# Minibinder mutations against a Bacillota thioredoxin-like fold protein

The target is a thioredoxin-like fold domain-containing protein from Bacillota, possibly a single domain of it.

Target sequence: MNIKILGSQCAVSNYYQETVEKIAQSLNLTYTIEKIEDDEQLRRYAVYIGCLIGYCPGCNYVPRDSSADKYTPALVINGELKLHSCFPSDEIFIKLLSEYL

Starting design, an 88-residue minibinder: GLPVDIDKLTEQELKFAQEIALVQLKIFKEENPENEKLLSKAYKKLEKQVEKKGSKKERRKRFKELIKGLIDLLKTGDIDKFLKVLDQ

Predicted complex (target, then binder):
């Protein structure tokens, strides 16, 4: 299975990627994973970089206008957008990734 | 100031901002293992605070207090001060 993590260069999106990879490994899934940080590539999924808190050391990202409806962090599996605008519990990730056993 | 106007968030956006605040505290906890016990206590209190019911205005007012306290924690490392914010 191909996993793409859509997110900016920030600690939260990196932690999201780490969480997804840890769970995929615990399920013994055969997968590839990559982080997509390029704004143009994110827009192809109609996903925009979202930052509602705005404090990360070394990050200068300013939150977007609320007119967008899909925000990072986001999860794409086999080219299909599965999650966006959330960071759910491990149970939700397990349930979702278990569909690919 | 905060880069986002908390008073103007939809309910869905507020829920998302609350999820992100919890993740930020979880990351800070993992980066500070010597304070695991205190930071686990802080995490459970923040969870309870973001789940509290109230009017739209009250929940946003409280979240503004919580997020300001969290930003201060991330800058200074003062866990006891953050616990006092959580206990208000």
């Amino acid at each position: 299975m191909n996993i793409k993590i859509l997110g900016s260069q920030c600690a939260v999106s990196n932690y999201y990627q780490e969480t997804v990879e840890k769970i995929a490994q615990s399920l013994n899934l055969t997968y590839t994973i990559e982080k997509i940080e390029d704004d143009e590539q994110l827009r192809r999924y109609a996903v925009y970089i979202g930052c509602l808190i705005g404090y990360c050391p070394g990050c200068n990202y300013v939150p977007r206008d609320s007119s967008a409806d899909k925000y990072t962090p986001a999860l794409v599996i086999n080219g299909e957008l599965k999650l966006h605008s959330c960071f759910p519990s491990d149970e939700i990730f397990i349930k979702l990734l278990s569909e690919y056993l | 100031g905060l880069p986002v106007d908390i008073d103007k968030l939809t309910e869905q956006e507020l829920k998302f901002a609350q999820e992100i605040a919890l993740v930020q505290l979880k990351i800070f906890k993992e980066e500070n293992p010597e304070n695991e016990k205190l930071l686990s206590k802080a995490y459970k209190k923040l969870e309870k605070q973001v789940e509290k019911k109230g009017s739209k205005k009250e929940r946003r007012k409280r979240f503004k207090e919580l997020i300001k306290g969290l930003i201060d924690l991330l800058k200074t490392g003062d866990i006891d001060k953050f616990l006092k914010v959580l206990d208000q």

The site combines a helical patch around target A11, V12 and Y15 with loops carrying L52 to Y55, P73, and S85 to F87. It is largely hydrophobic, with backbone groups available for hydrogen bonds. The binder lays helix 1 across it, while its N-terminal loop and helix 3 meet the target's L52 to Y55 stretch.

All structures and binding changes here are computed, not measured. Each step mutates the template, meaning the best design so far.

## Step 1: P3S

For the P3S variant, we'd expect binding on par with the template's. Binder P3 rests against target I53 and G54, whereas serine finds no lasting partner, and binder L74 also leaves target Y55. These contacts appear dispensable here. The template keeps proline.

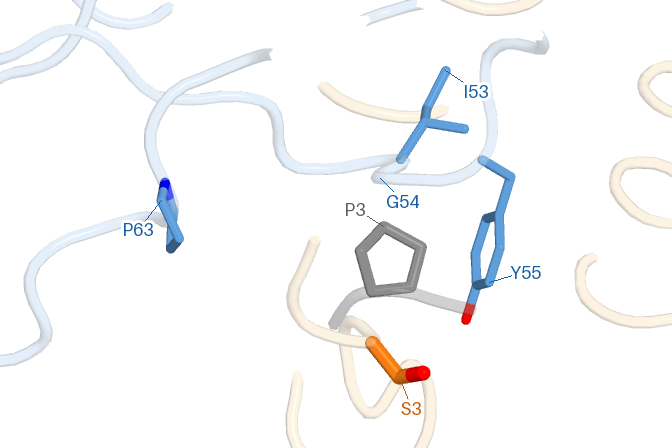
P3S near target I53, G54, Y55 and P63, with the old side chain gray, the new one orange and target residues blue. These views use one predicted model apiece and draw its polar contacts as dashes; the description keeps to bonds found in a majority of the models.

## Step 2: V23I

Predicted affinity with V23I is compromised. On helix 1, valine touches target V12 and F87, while isoleucine touches Y15 and F87. Binder A17 gains target I53, but binder E19 loses its hydrogen bond to the target F87 backbone, and binder P3 and K75 lose contacts too. The extra methyl group may nudge the helix out of position. V23 stays.

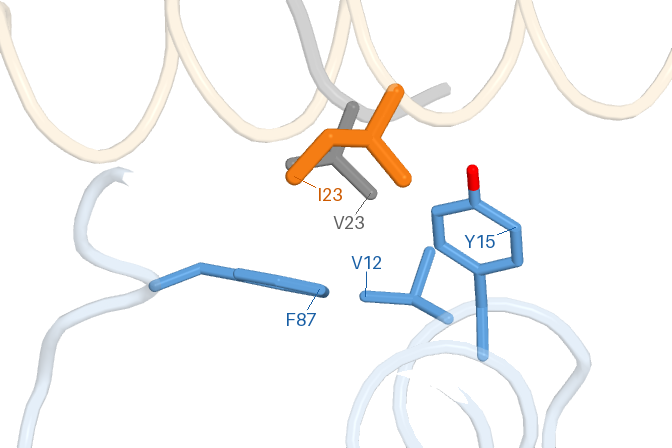
V23I beside target V12, Y15 and F87.

## Step 3: I20V

When I20V is introduced into the template, modelled binding is essentially unchanged. Both side chains reach target V12 and I53 from helix 1, so a slightly smaller branched hydrophobe seems to suffice. With nothing gained, I20 stays.

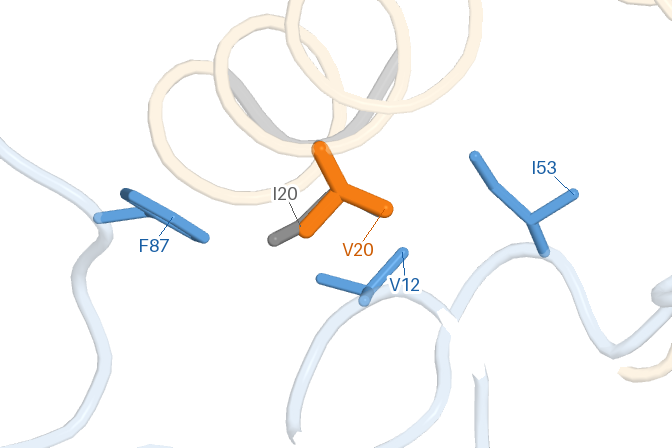
I20V beside target V12, I53 and F87.

## Step 4: E19L

We'd expect the E19L variant to bind far more weakly than the template. Binder E19 hydrogen-bonds to the backbone of target F87, which a leucine side chain cannot do. The variant has no reliable placement on the target, so the loss of a polar anchor is only an inference. E19 stays.

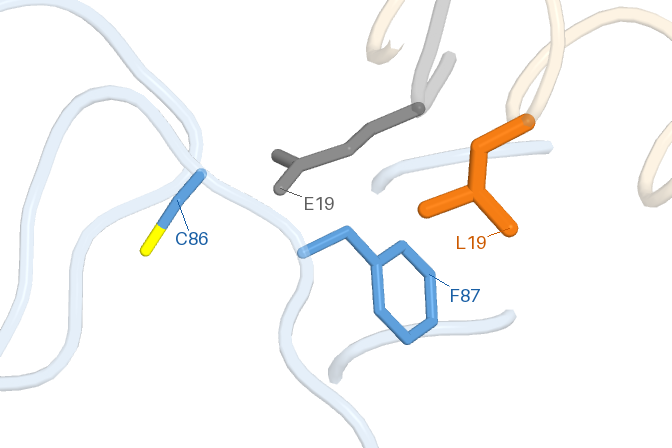
E19L beside target C86 and F87.

## Step 5: F16S, A17Q and E36N

Together, F16S, A17Q and E36N lower predicted affinity. Binder F16 covers target L52, P73, S85 and C86; serine keeps C86 and hydrogen-bonds to the S85 backbone. Binder Q17 meets target L52 as alanine does, and position 36, on helix 2, has no steady target partner either way.

Binder K26 gains a hydrogen bond to target Y15, but binder E19 loses its backbone bond and I20 parts from target V12 and I53. These indirect losses may explain the result, though no mutation can be singled out. None is kept.

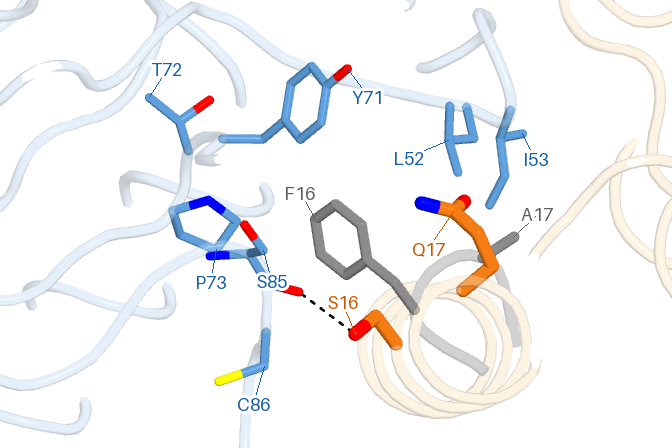
F16S and A17Q with target L52, I53, Y71, T72, P73, S85 and C86.

## Step 6: E30R

When E30R enters the template, predicted binding improves. Binder E30, on helix 1, leans on target Y15 and hydrogen-bonds to it. Arginine gives up that bond, stays against the tyrosine and forms a salt bridge with target E18. Replacing a like charge with an opposite one near E18 probably accounts for the gain. This variant becomes the template.

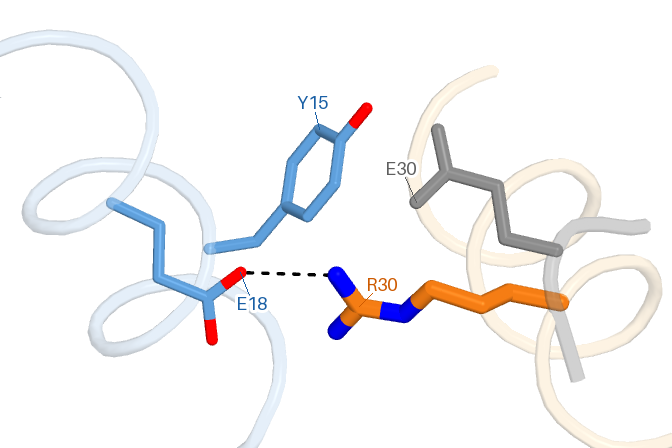
E30R beside target Y15 and E18.

## Step 7: F16Y and V23M

For F16Y with V23M, we'd expect much weaker binding than the template's. In the template, binder F16 sits among target L52, P73, S85 and C86, and binder V23 meets target V12, Y15 and F87. Both replacements add bulk and might crowd these spots, but the variant's placement is too uncertain to tell. Both are dropped.

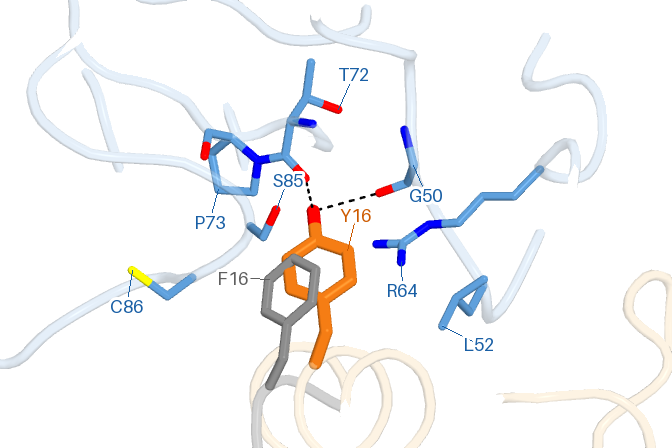
F16Y among target G50, L52, R64, T72, P73, S85 and C86.

## Step 8: F16G, Q24W and I27L

Computed affinity with F16G, Q24W and I27L is greatly improved. Binder Q24 touches only target V12 in this template, whereas tryptophan spreads over C10, A11, V12, I53 and C56, bridging the target's helical patch and neighbouring loop. Binder G16 gives up the phenyl ring's contacts and just grazes target S85 and C86. Binder L27 keeps isoleucine's partners, target A11, V12 and Y15.

The binder also settles differently: its I20 moves from target V12 to L52 and C86, and its I67 from target I53 to L52. The broad indole plausibly buries more hydrophobic surface while glycine makes room for the shift, but their contributions are not separated. All three mutations carry forward.

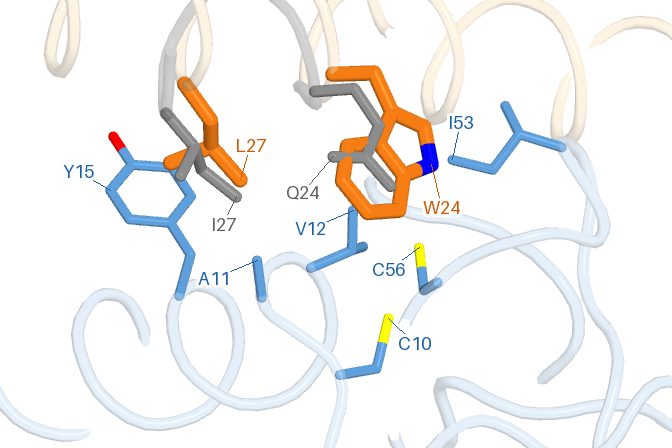
Q24W and I27L with target C10, A11, V12, Y15, I53 and C56.

## Step 9: L27E

Introducing L27E sharply weakens predicted binding. Binder L27 lies against target A11, V12 and Y15, and the variant cannot be placed with confidence. A carboxylate on this mostly nonpolar patch would probably shed water without finding a compensating charge. L27 stays.

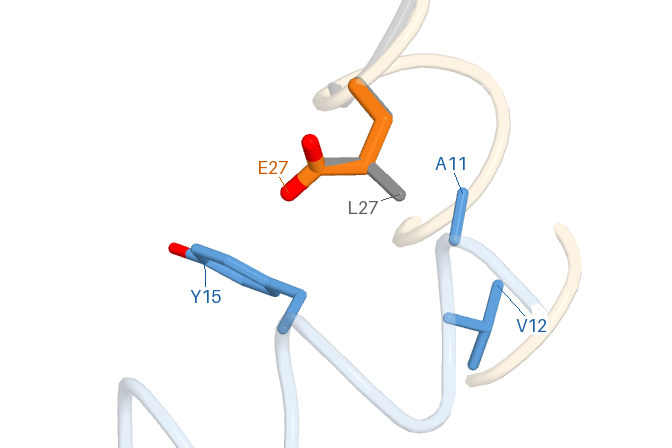
L27E laid onto the earlier design's pose, with target A11, V12 and Y15.

## Step 10: G16N, I20A and I67L

With G16N, I20A and I67L, we'd expect binding far below the template's. Binder N16 goes beyond glycine's faint contact, hydrogen-bonding to the target S85 backbone and touching C86. Binder A20 keeps target L52 but loses C86, and binder residue 67 moves from target L52 to I53.

Helix 3 gains contacts with target Y55 and P57, yet binder E19 loses its hold on target F87. Refilling position 16 or hollowing out position 20 could unseat helix 1, though neither is tested alone. The template stands.

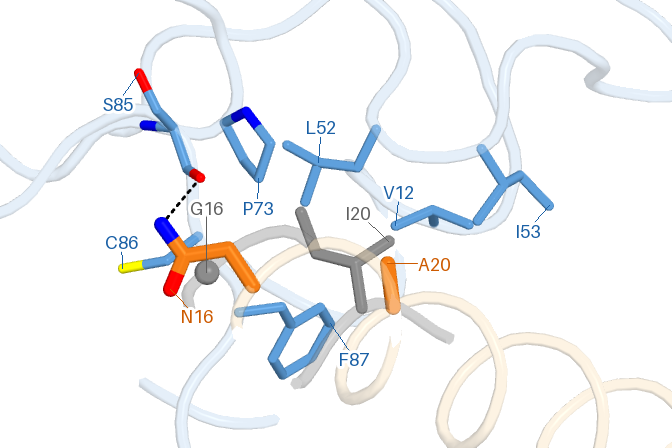
I20A and G16N with target V12, L52, I53, P73, S85, C86 and F87.

## Step 11: E13R and I67L

Predicted affinity with E13R and I67L is improved. Binder E13, early in helix 1, only brushes target R64 and D69, while arginine lies against Y71, a pairing that suits its long chain and flat cationic tip. On helix 3, L67 meets target L52 as isoleucine does, and binder I20 gains target P73. The arginine makes the more visible change, but the gain belongs to the pair. Both join the template.

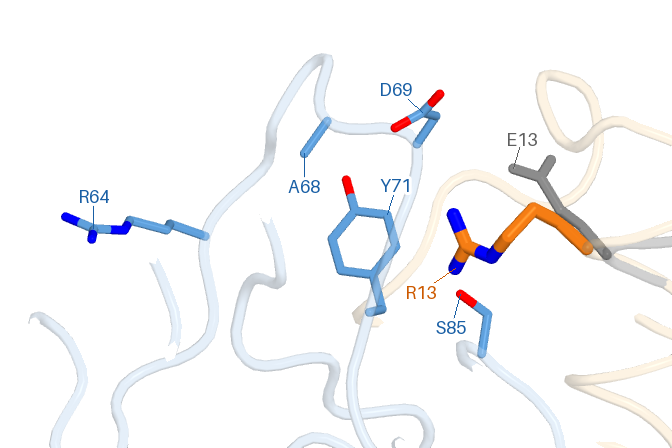
E13R near target R64, A68, D69, Y71 and S85.

## Step 12: E19N and W24M

When E19N and W24M are introduced, modelled binding is greatly weakened. Binder N19 still hydrogen-bonds to the target F87 backbone and adds a bond to that of P88. Binder M24, however, retains only target I53 from tryptophan's wide footprint.

The binder shifts, its R13 leaving target Y71 and its I20 trading target P73 for I53. Lost aromatic coverage is a plausible cause, though the shorter, neutral residue at 19 may contribute. Neither mutation is kept.

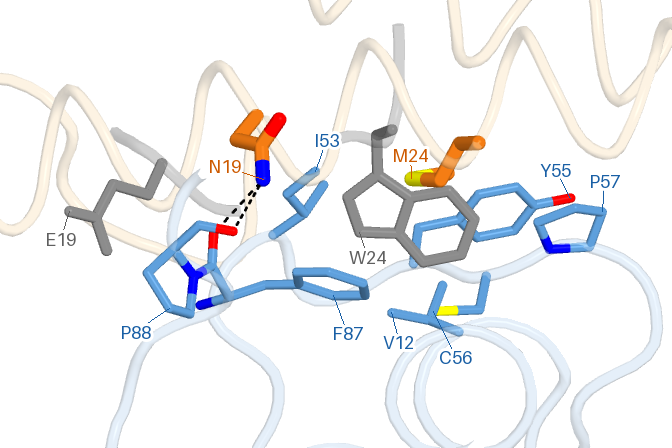
W24M and E19N with target V12, I53, Y55, C56, P57, F87 and P88.

## Step 13: R13E, W24Q and R30E

For R13E, W24Q and R30E, we'd expect weaker binding than the template's. Each restores a starting residue. Binder E13 loses target Y71 and only skims D69, binder Q24 holds just target I53, and binder E30 loses both target Y15 and the E18 salt bridge. This supports the joint value of the arginines and tryptophan without ranking them. The template is unchanged.

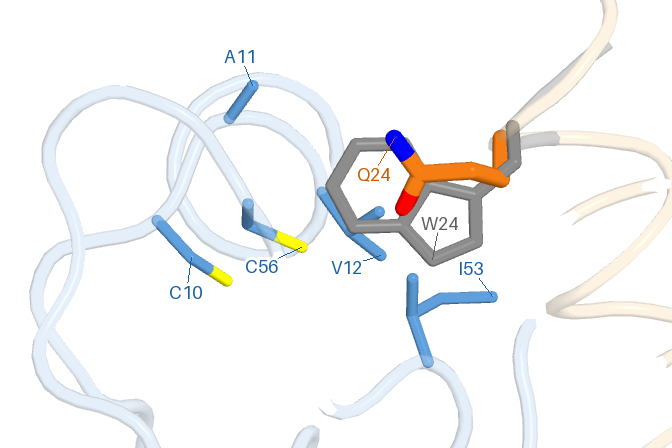
W24Q with target C10, A11, V12, I53 and C56.

## Step 14: E19K

Computed affinity with E19K is severely compromised. Glutamate rests against target F87 and hydrogen-bonds to its backbone; lysine does neither and touches C86 instead. Together with E19L, this suggests that the position needs a hydrogen-bond acceptor, which neither replacement side chain offers. E19 stays.

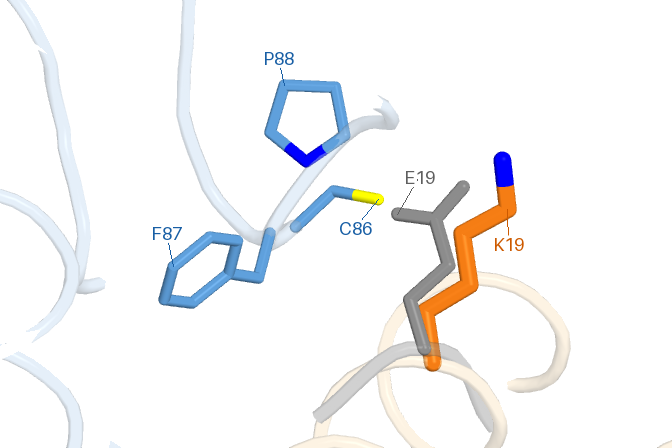
E19K beside target C86, F87 and P88.

## Step 15: P3H and V23F

Adding P3H and V23F to the template makes predicted binding far weaker. In the template, binder P3 meets target I53 and G54, and binder V23 fits against target V12, Y15 and F87. The variant yields no dependable complex to compare. The earlier P3S and V23I results point toward crowding at 23, but histidine cannot be excluded as a cause. Both are dropped.

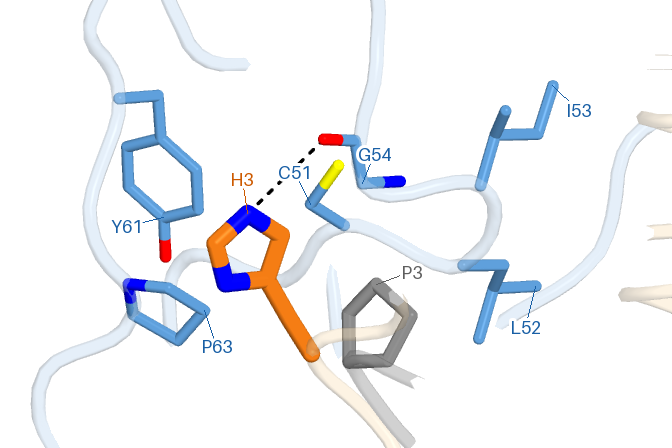
P3H near target C51, L52, I53, G54, Y61 and P63.

## Step 16: Q12Y, A17E and L27K

For Q12Y, A17E and L27K, we'd expect much weaker binding than the template's. Binder Q12 has no regular target partner, binder A17 lightly touches target L52 and S85, and binder L27 covers target A11, V12 and Y15. The variant's contacts are too uncertain to read. A charge at 27 would echo L27E, although glutamate near target L52 may also be costly. None is kept.

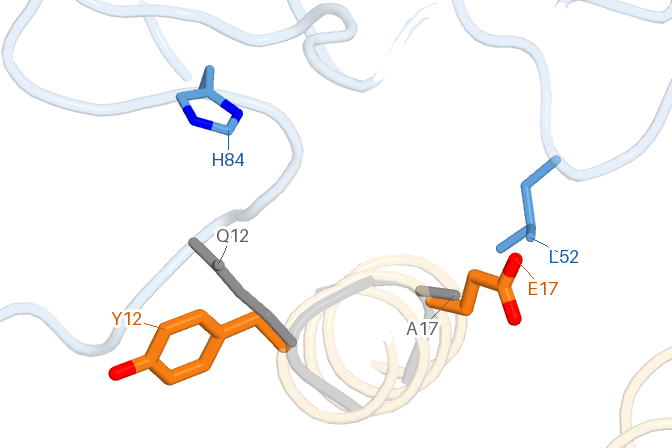
Q12Y and A17E laid onto the earlier design's pose, with target L52 and H84.

## The resulting design

The best design overall is the template from step 11, predicted to bind far better than the start. It carries E13R, F16G, Q24W, I27L, E30R and I67L, and its interface is modelled with confidence.

Final sequence: GLPVDIDKLTEQRLKGAQEIALVWLKLFKRENPENEKLLSKAYKKLEKQVEKKGSKKERRKRFKELLKGLIDLLKTGDIDKFLKVLDQ

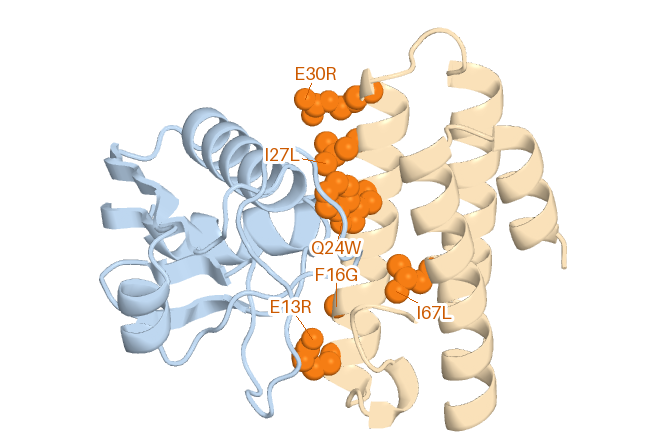
The whole final complex, with the target pale blue, the binder pale orange and side chains that differ from the start as orange spheres.

## What this target wants from a binder

The predictions favor a helix with a closely fitted hydrophobic face. At binder position 24, they favor a broad aromatic spanning target C10 to V12, I53 and C56, although tryptophan's gain is seen only alongside G16 and L27. Position 23 suits a small valine against target V12, Y15 and F87. Positions 20 and 27 suit branched aliphatic side chains, the first against target L52, P73 and C86, the second against A11, V12 and Y15.

Around that face, they favor glutamate at binder 19 for the target F87 backbone and arginine at binder 30 for target E18, both supported by single mutations. Binder R13 against target Y71 and binder L67 against target L52 are favored as a pair. The N-terminal loop and helix 3 flank the target's L52 to Y55 stretch, where binder P3 can give way to serine in the starting design.

The predictions disfavor leucine or lysine at binder 19, charge at 27, and anything tried that is larger than valine at 23. Alanine at 20 and serine, asparagine or tyrosine at 16 also warrant caution, though they appear only in combinations. Several variants with weaker predicted binding lose binder E19's hydrogen bond without mutating it, so the favored designs preserve that bond together with the hydrophobic fit around it.